The target was a bacterial uracil-DNA glycosylase-like domain-containing protein, possibly just one domain of it. Its site was a surface of loops and helices, with exposed hydrophobic side chains set among glycines, polar residues and several lysines.

Target sequence: MNVFEEIKQAIMADPMNEAFTQRGVEPLFRASKDARIALVSQAPGRKTEETNLIWNDPSGDRLRKWMGLSRDVFYDTHSVAHVPMDFYYPGKAKSGDKPPRKGFAEKWHPLLMEEMPNIETIIVVGGYAQKHYLGSRREKNLTETVRQFQQYLPDYLPLVHPSPLNTGWMKKNPWFEAEVIPVLQALIQSNL

Starting sequence of the 63-residue helical minibinder: MIYKTEEEALEAVKAFMSGEAKDYAGVLKFLQAVFGAKDEDEVMNVADSEDEVLEQVRKYMRQ

Co-folded model of the target and the binder:
């Protein structure tokens, strides 16, 4: 059994995840010793949990377009690890989806990242991932953090979440498609 | 509360998501209330589809 399968079994056996394991829901992440990029997002959505495929929703459609990847290449490549802030859909809150669980990434991300020593860039998608990895290095808000993306390279590349909710944000911030997306696509292509 | 009717709220939010909102900041503040987000940045992470956003707006307007 490889180390990533051992980590997966440890996650499934952990009391914090017991309810998911009892429902037959597996943790959604993807790791490989060959990974050169880690894609860190907040948590799987409900549709992603239902299909057992990370990023299998409209946000994922947009993300793959930003990355310049077909669906097949996105799921088949071992060059890009997928390590969300929570590997499970956290469920519905009263007013939307619950956030990623506190403590989840702090416990599990180091175990995975230690086993992927070739990762040179961590793509941090959305505010939760950016808070975890960039901490006090963030600018005043998410927009400014993403606007200043160059200061975090090569270690990190911040992105706005690809949610359809953010189409308006993209139109008000055209530099994102003009300046950030080409850097993302170059990063992905040079590491496939 | 900014919007008098559910229809007005839905139309404002649809315009916001398409980048056509006349009062972007006002709609963002409304959505902050709809999702119970602690700040405007948190709003940007709350939903994976337009349908989820609109359903949440409907629920908010009907309470």
């Amino acid at each position: 059994m490889n180390v990533f399968e051992e980590i997966k079994q440890a996650i499934m056996a952990d009391p914090m995840n017991e309810a998911f394991t009892q429902r037959g829901v597996e943790p959604l992440f993807r790791a490989s010793k060959d990974a050169r990029i880690a894609l860190v997002s907040q948590a799987p959505g409900r549709k992603t949990e239902e299909t057992n495929l990370i990023w299998n929703d409209p946000s994922g459609d947009r993300l793959r377009k930003w990355m310049g990847l077909s669906r097949d290449v996105f799921y088949d490549t071992h060059s890009v690890a997928h390590v969300p802030m929570d590997f499970y859909y956290p469920g519905k809150a009263k007013s939307g989806d619950k956030p990623p669980r506190k403590g989840f990434a702090e416990k599990w991300h180091p175990l995975l990242m230690e086993e992927m020593p070739n990762i040179e860039t961590i793509i941090v998608v959305g505010g939760y991932a950016q808070k975890h990895y960039l901490g006090s290095r963030r600018e005043k808000n998410l927009t400014e953090t993403v606007r200043q993306f160059q200061q975090y390279l090569p270690d990190y590349l911040p992105l706005v979440h690809p949610s359809p909710l953010n189409t308006g944000w993209m139109k008000k911030n055209p530099w994102f498609e003009a300046e950030v997306i080409p850097v993302l696509q170059a990063l992905i292509q040079s590491n496939l | 509360m900014i919007y008098k009717t559910e229809e007005e709220a839905l139309e404002a939010v649809k315009a916001f998501m398409s980048g056509e909102a006349k009062d972007y900041a006002g709609v963002l503040k409304f959505l902050q209330a709809v999702f119970g987000a602690k700040d405007e940045d948190e709003v940007m992470n709350v939903a994976d589809s337009e349908d989820e956003v609109l359903e949440q707006v409907r629920k908010y307007m009907r309470q």

Every effect on binding below was a computed judgement of a predicted structure, and neither structures nor outcomes were measured. Each mutant was built on and compared with the reference, meaning the best design up to that point.

## Mutant 1: p.Phe16Met and p.Met17Asn

Binder residues Phe16 and Met17, neighbours in the first helix that both rested on target Leu165, were swapped for methionine and asparagine. Predicted affinity was much lower. The binder could no longer be placed confidently on the target. Reduced hydrophobic cover over Leu165 was a plausible cause, but the effects of the two swaps could not be separated.

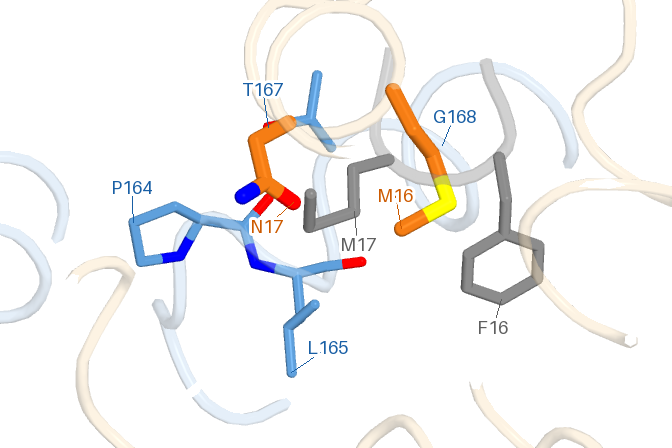
The swaps p.Phe16Met and p.Met17Asn, with old side chains in gray, new ones in orange, and target Pro164, Leu165, Thr167 and Gly168 in blue. In every panel, a dashed line is a polar contact in that particular model; only those that persist from model to model count as bonds in the text.

## Mutant 2: p.Val53Lys

Lysine replaced Val53, which lay against target Leu165 from the binder's fourth helix. This mutant was predicted to bind more weakly. No reliable model of the complex emerged, although a long, charged side chain was probably a poor substitute for a compact hydrophobic one beside a leucine.

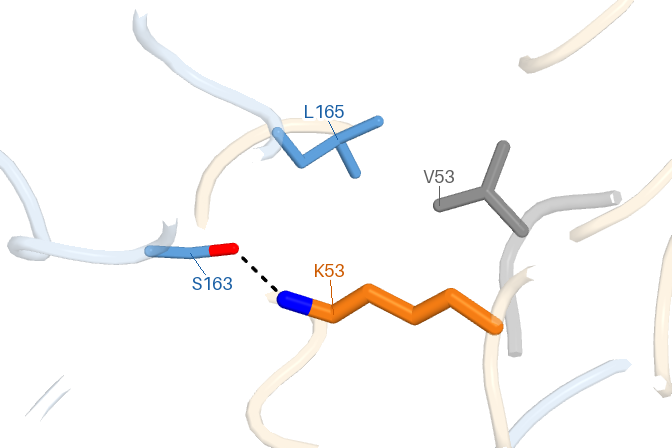
The swap p.Val53Lys with target Ser163 and Leu165.

## Mutant 3: p.Glu50Phe

Glu50, in the binder's fourth helix, leaned on target Pro164 and was changed to phenylalanine. Predicted affinity was about the same, and the swap was not kept. The ring only grazed Pro164, while binder Met44 lost contact with target Leu142 and binder Asp48 lost its hydrogen bond to target Ser59. The glutamate appeared to be dispensable.

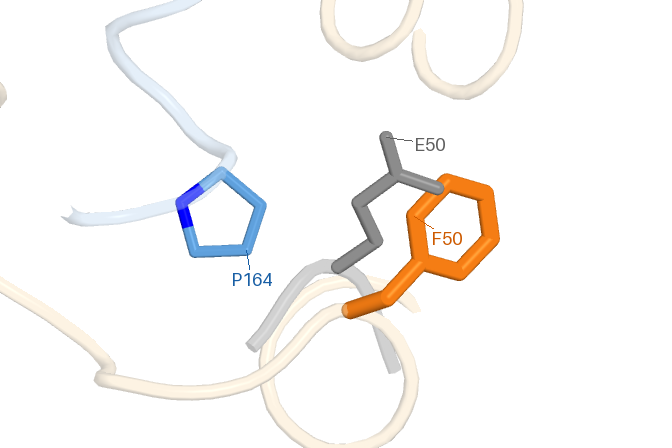
The swap p.Glu50Phe beside target Pro164.

## Mutant 4: p.Asp41Leu and p.Glu42Asn

Two acidic residues in the binder's third helix became leucine and asparagine. Asp41 had sat against target Leu142 and hydrogen-bonded to its backbone, and Glu42 had hydrogen-bonded to target Tyr128. The pair lowered predicted affinity. With the binder's placement uncertain, no new contacts could be assigned. A leucine side chain could not have made the aspartate's hydrogen bond, but either swap might have been responsible.

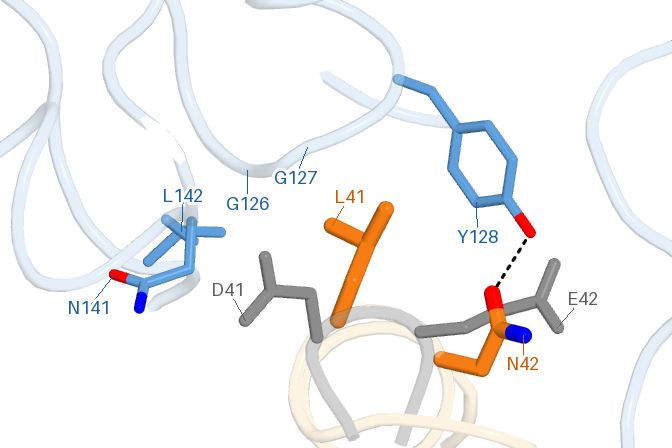
The swaps p.Asp41Leu and p.Glu42Asn near target Tyr128, Asn141 and Leu142.

## Mutant 5: p.Asp41Asn

Binder Asp41, the partner of the target's Leu142 backbone, was swapped alone for its uncharged counterpart, asparagine. Weaker binding was predicted, and the complex had no dependable arrangement. Because the two side chains were nearly equal in size, the result suggested a need for the carboxylate itself, generally a stronger acceptor for a backbone NH than an amide.

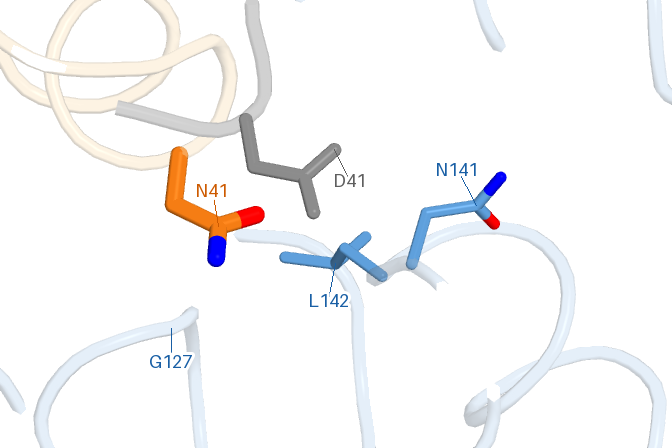
The swap p.Asp41Asn with target Gly127, Asn141 and Leu142.

## Mutant 6: p.Met17Glu and p.Val34Ala

Binder Met17, which contacted target Leu165, became glutamate, and Val34, which brushed target Ser95 from the second helix, became alanine. Predicted affinity was essentially unchanged, so the reference stood. Glu17 hydrogen-bonded through its backbone to target Thr167, and Ala34 stayed at the fringe of Ser95. Binder Met44 parted from target Leu142, and binder Gln56 lost its bond to target Gly96. Position 17 seemed not to require a hydrophobic side chain, at least in this pairing.

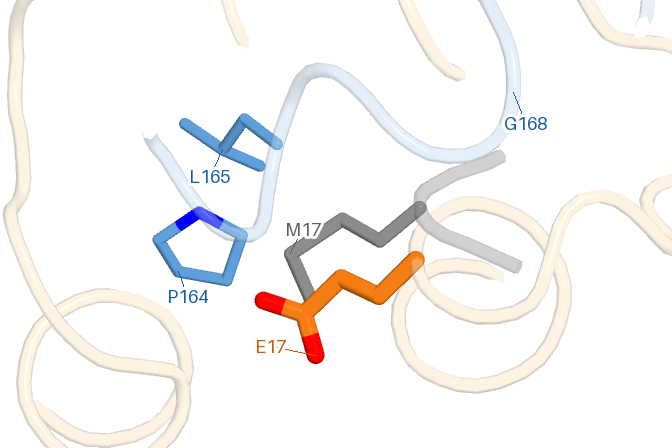
The swap p.Met17Glu near target Pro164, Leu165 and Gly168.

## Mutant 7: p.Val34Asn

Asparagine took the place of binder Val34, whose contact with target Ser95 was marginal. The mutant was predicted to bind about as tightly as the reference and was set aside. Asn34 likewise only skimmed Ser95. Binder Met44 lost its contact with target Leu142 and its bond to target Asn166, while binder Glu52 was no longer close to the like-charged target Asp97. Tolerance of both alanine and asparagine implied that side chain 34 contributed little.

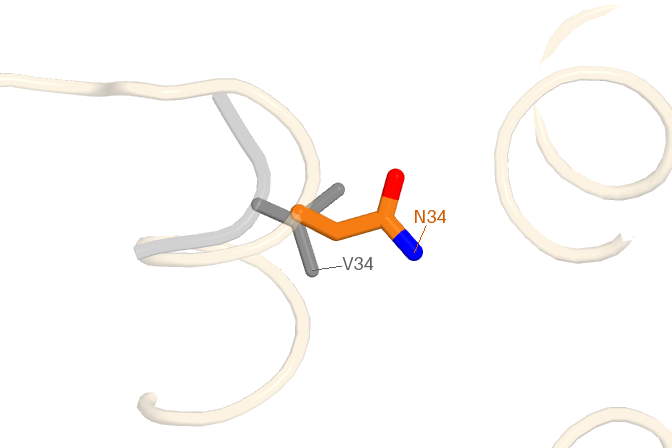
The swap p.Val34Asn, with no target residue near enough to be drawn.

## Mutant 8: p.Gln56Thr

Gln56 in the binder's fourth helix, which lay along target Ser95 and hydrogen-bonded to the backbone of target Gly96, was shortened to threonine. There was no appreciable change in predicted affinity, and the swap was dropped. Thr56 still met Ser95 but made no bond to Gly96, and the backbone of binder Phe35 lost its bond to Ser95. Neither hydrogen bond looked decisive in this design.

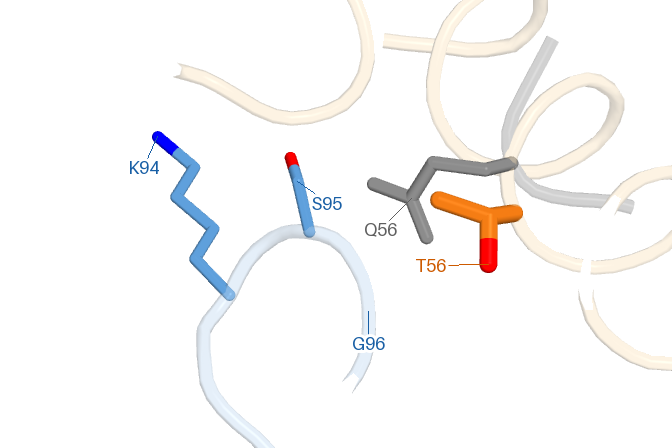
The swap p.Gln56Thr alongside target Lys94, Ser95 and Gly96.

## Mutant 9: p.Phe16Leu and p.Gln56Glu

Leucine replaced binder Phe16, which rested on target Leu165, and glutamate replaced binder Gln56, which engaged target Ser95 and Gly96. Predicted affinity was higher, and this mutant became the reference.

Leu16 kept the Leu165 contact and added a backbone-to-backbone hydrogen bond with target Gly168. Glu56 lay against Ser95 and Gly96, retained the Gly96 bond and formed a salt bridge with target Lys92. Binder Met44 lost touch with target Leu142. An acid plausibly suited the lysine-rich loop, and leucine may have let the first helix settle closer, but neither swap was tested alone.

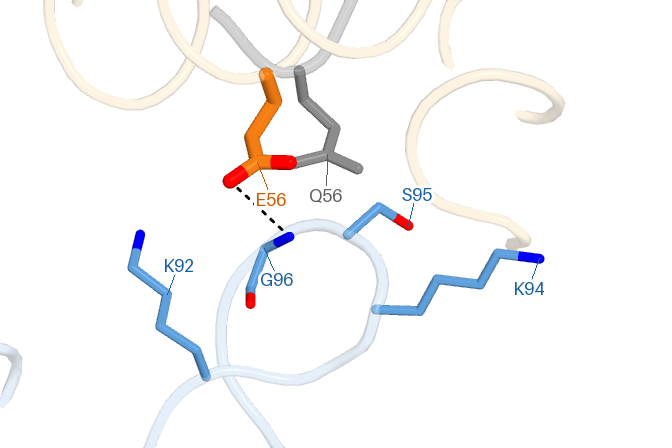
The swap p.Gln56Glu with target Lys92, Lys94, Ser95 and Gly96.

## Mutant 10: p.Asp41Arg

Binder Asp41, still hydrogen-bonded to the backbone of target Leu142, was exchanged for arginine. The result was predicted to bind far more weakly. It had no trustworthy bound position. Arginine was longer, oppositely charged and a hydrogen-bond donor, so the outcome agreed with the leucine and asparagine mutants in pointing to a short, acidic acceptor here.

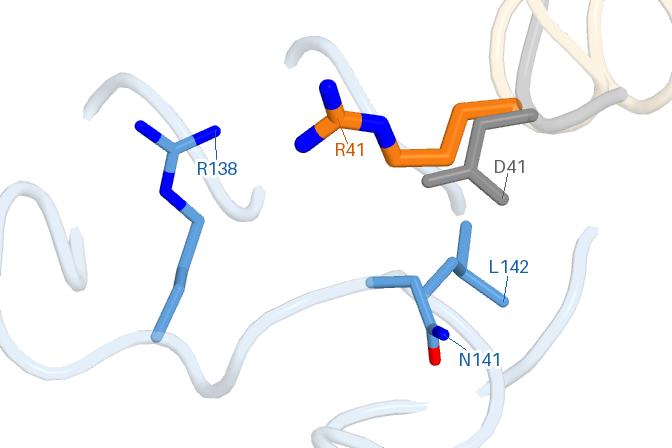
The swap p.Asp41Arg near target Arg138, Asn141 and Leu142.

## Mutant 11: p.Met44Leu

Met44 in the binder's third helix was swapped for leucine. It had touched target Asn166 and Trp169, with a hydrogen bond from its backbone to Asn166. The mutant was predicted to bind more tightly, and the swap was carried forward.

Leu44 kept that bond and nestled against both Leu142 and Trp169 of the target. A branched, less flexible side chain probably fitted this hydrophobic pair better. Nearby, binder Asp41 reached target Asn141, while binder Val46 met target Leu165 and took over from binder Ala47 a backbone bond to target Ser163. Binder Asp48 was also no longer near target Asp57, which may have eased repulsion.

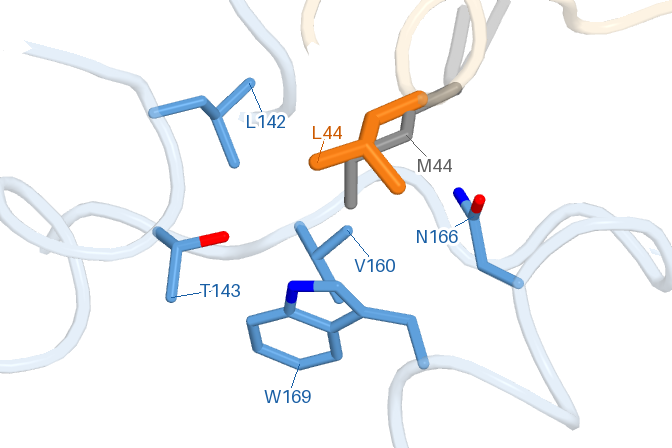
The swap p.Met44Leu among target Leu142, Thr143, Val160, Asn166 and Trp169.

## Mutant 12: p.Phe35Thr and p.Glu50Arg

Phe35, which covered target Ser95 and Gly96 from the binder's second helix, became threonine. Binder Glu50, by then only just in reach of target Pro164, became arginine. Predicted affinity fell sharply. Thr35 scarcely met Ser95, and Arg50 found no lasting partner. Binder Leu16 also left target Leu165, and binder Glu56 lost its Gly96 bond. Removing a broad ring from the loop was a likely cause, though the charge reversal could have contributed.

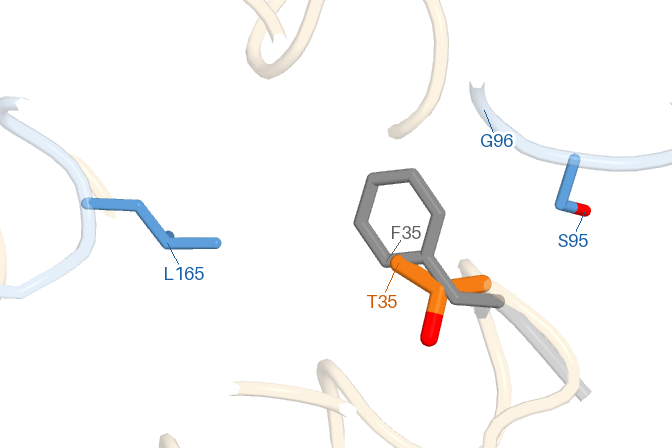
The swap p.Phe35Thr with target Ser95, Gly96 and Leu165.

## Mutant 13: p.Lys59Ile

Isoleucine replaced Lys59, which made only glancing contact with target Lys94 from the binder's fourth helix. Much weaker binding was predicted. Ile59 had no consistent contact with the target. Several changes that had accompanied Leu44 were reversed: it left target Leu142, binder Val46 left target Ser163 and Leu165, and binder Asp48 again approached target Asp57. The contacts at position 59 did not explain so large a loss.

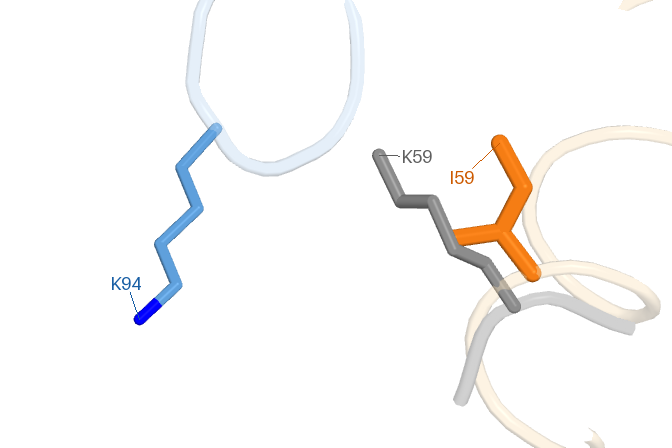
The swap p.Lys59Ile beside target Lys94.

## Mutant 14: p.Leu28Met

Leu28, in the binder's second helix and without any persistent target contact, was changed to methionine. Predicted affinity was much higher, making this the new reference.

Met28 did not steadily touch the target either. Elsewhere, binder Glu52 gained a salt bridge with target Lys92, and binder Asp48 came against target Asp97. Binder Leu16 and Leu44 lost their respective contacts with target Leu165 and Leu142, and binder Val46 lost its bond to target Ser163. Repacking within the binder might have changed how its helices met the site, but the contacts alone did not account for the size of the gain.

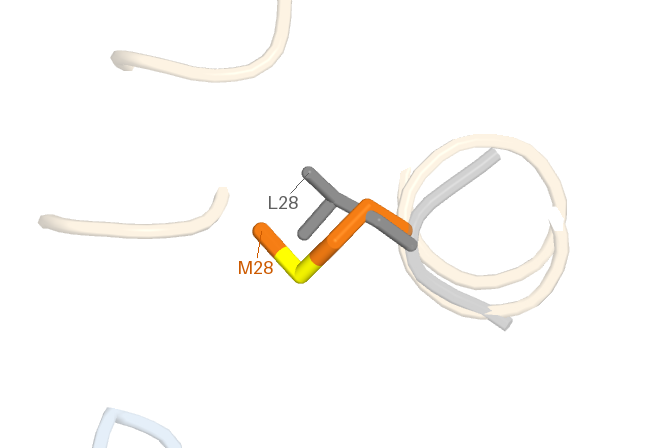
The swap p.Leu28Met, with no target residue within drawing range.

## Mutant 15: p.Val43Phe and p.Lys59Trp

Phenylalanine replaced Val43, which skirted target Leu165 and Asn166 from the binder's third helix, and tryptophan replaced binder Lys59 at the edge of target Lys94. Together they gave a far lower predicted affinity.

Phe43 pressed against Leu165, whereas Trp59 made no stable contact. Despite added salt bridges to target Lys92 and Lys172, binder Leu16 lost its bond to target Gly168, and binder Tyr24 and Phe35 came away from target Trp169 and Ser95, respectively. The extra bulk may have shifted the binder, or the loss of Lys59 may have sufficed, as it had with isoleucine.

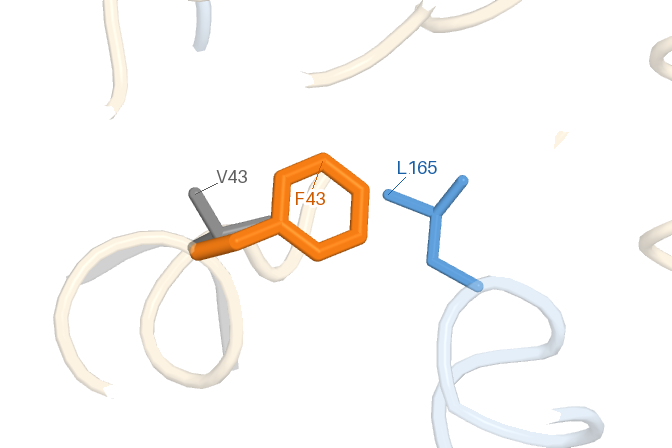
The swap p.Val43Phe next to target Leu165.

## Mutant 16: p.Phe35Asn and p.Glu50Met

Binder Phe35, lying over target Ser95 and Gly96, became asparagine, and binder Glu50, against target Pro164, became methionine. This mutant was predicted to bind much more weakly. Asn35 hydrogen-bonded to Ser95, but Met50 had no regular partner, binder Glu56 lost its Ser95 contact and Gly96 bond, and binder Asp48 no longer rested on target Asp97. Since Glu50 had been replaceable earlier, the missing ring was the likelier cause, although position 35 was never changed alone.

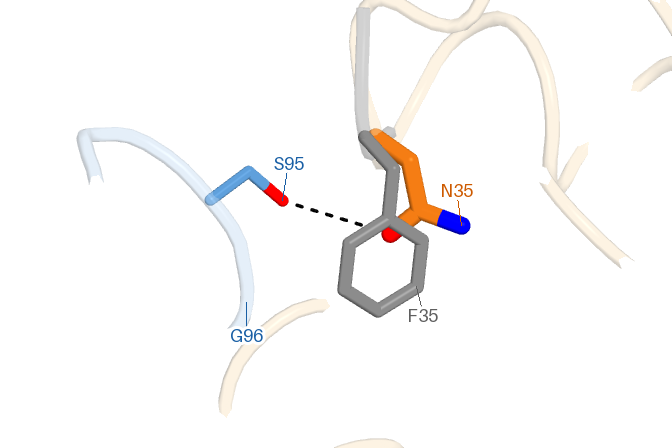
The swap p.Phe35Asn with target Ser95 and Gly96.

## The final design

Mutant 14 was the best overall, with a predicted affinity far higher than that of the start and a confidently modelled interface. It carried p.Phe16Leu, p.Leu28Met, p.Met44Leu and p.Gln56Glu.

Final sequence: MIYKTEEEALEAVKALMSGEAKDYAGVMKFLQAVFGAKDEDEVLNVADSEDEVLEEVRKYMRQ

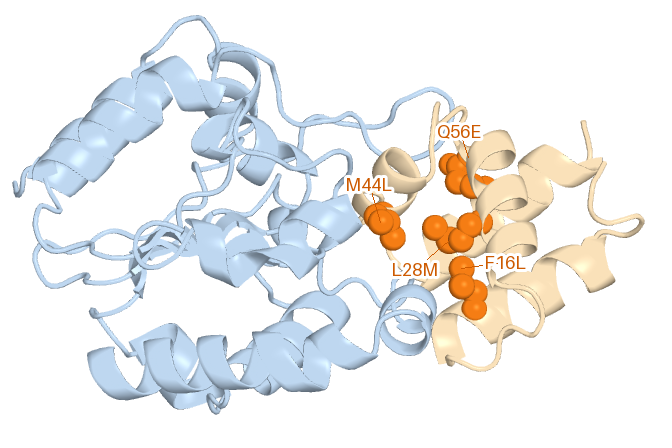
The whole final complex, with the target in pale blue, the binder in pale orange and side chains that differed from the start as orange spheres.

The predictions favored a binder with aspartate at position 41 for the target's Leu142 backbone, leucine at 44 beside target Trp169, and a small hydrophobic residue at 53 against target Leu165. At the target's loop from Lys92 to Gly96, they appeared to favor an aromatic ring at binder position 35, with acidic side chains nearby. Binder Glu56 was supported only in combination with Leu16, whose backbone bonded to target Gly168. Binder Met28 and Lys59 were strongly preferred despite little direct contact, while positions 17, 34 and 50 tolerated some swaps.

The predictions argued against replacing binder Asp41, even with asparagine, putting lysine at 53, or trading Lys59 for a hydrophobic residue. They also disfavored methionine at 16 paired with asparagine at 17, and both pairs of swaps that put a small polar side chain in place of Phe35.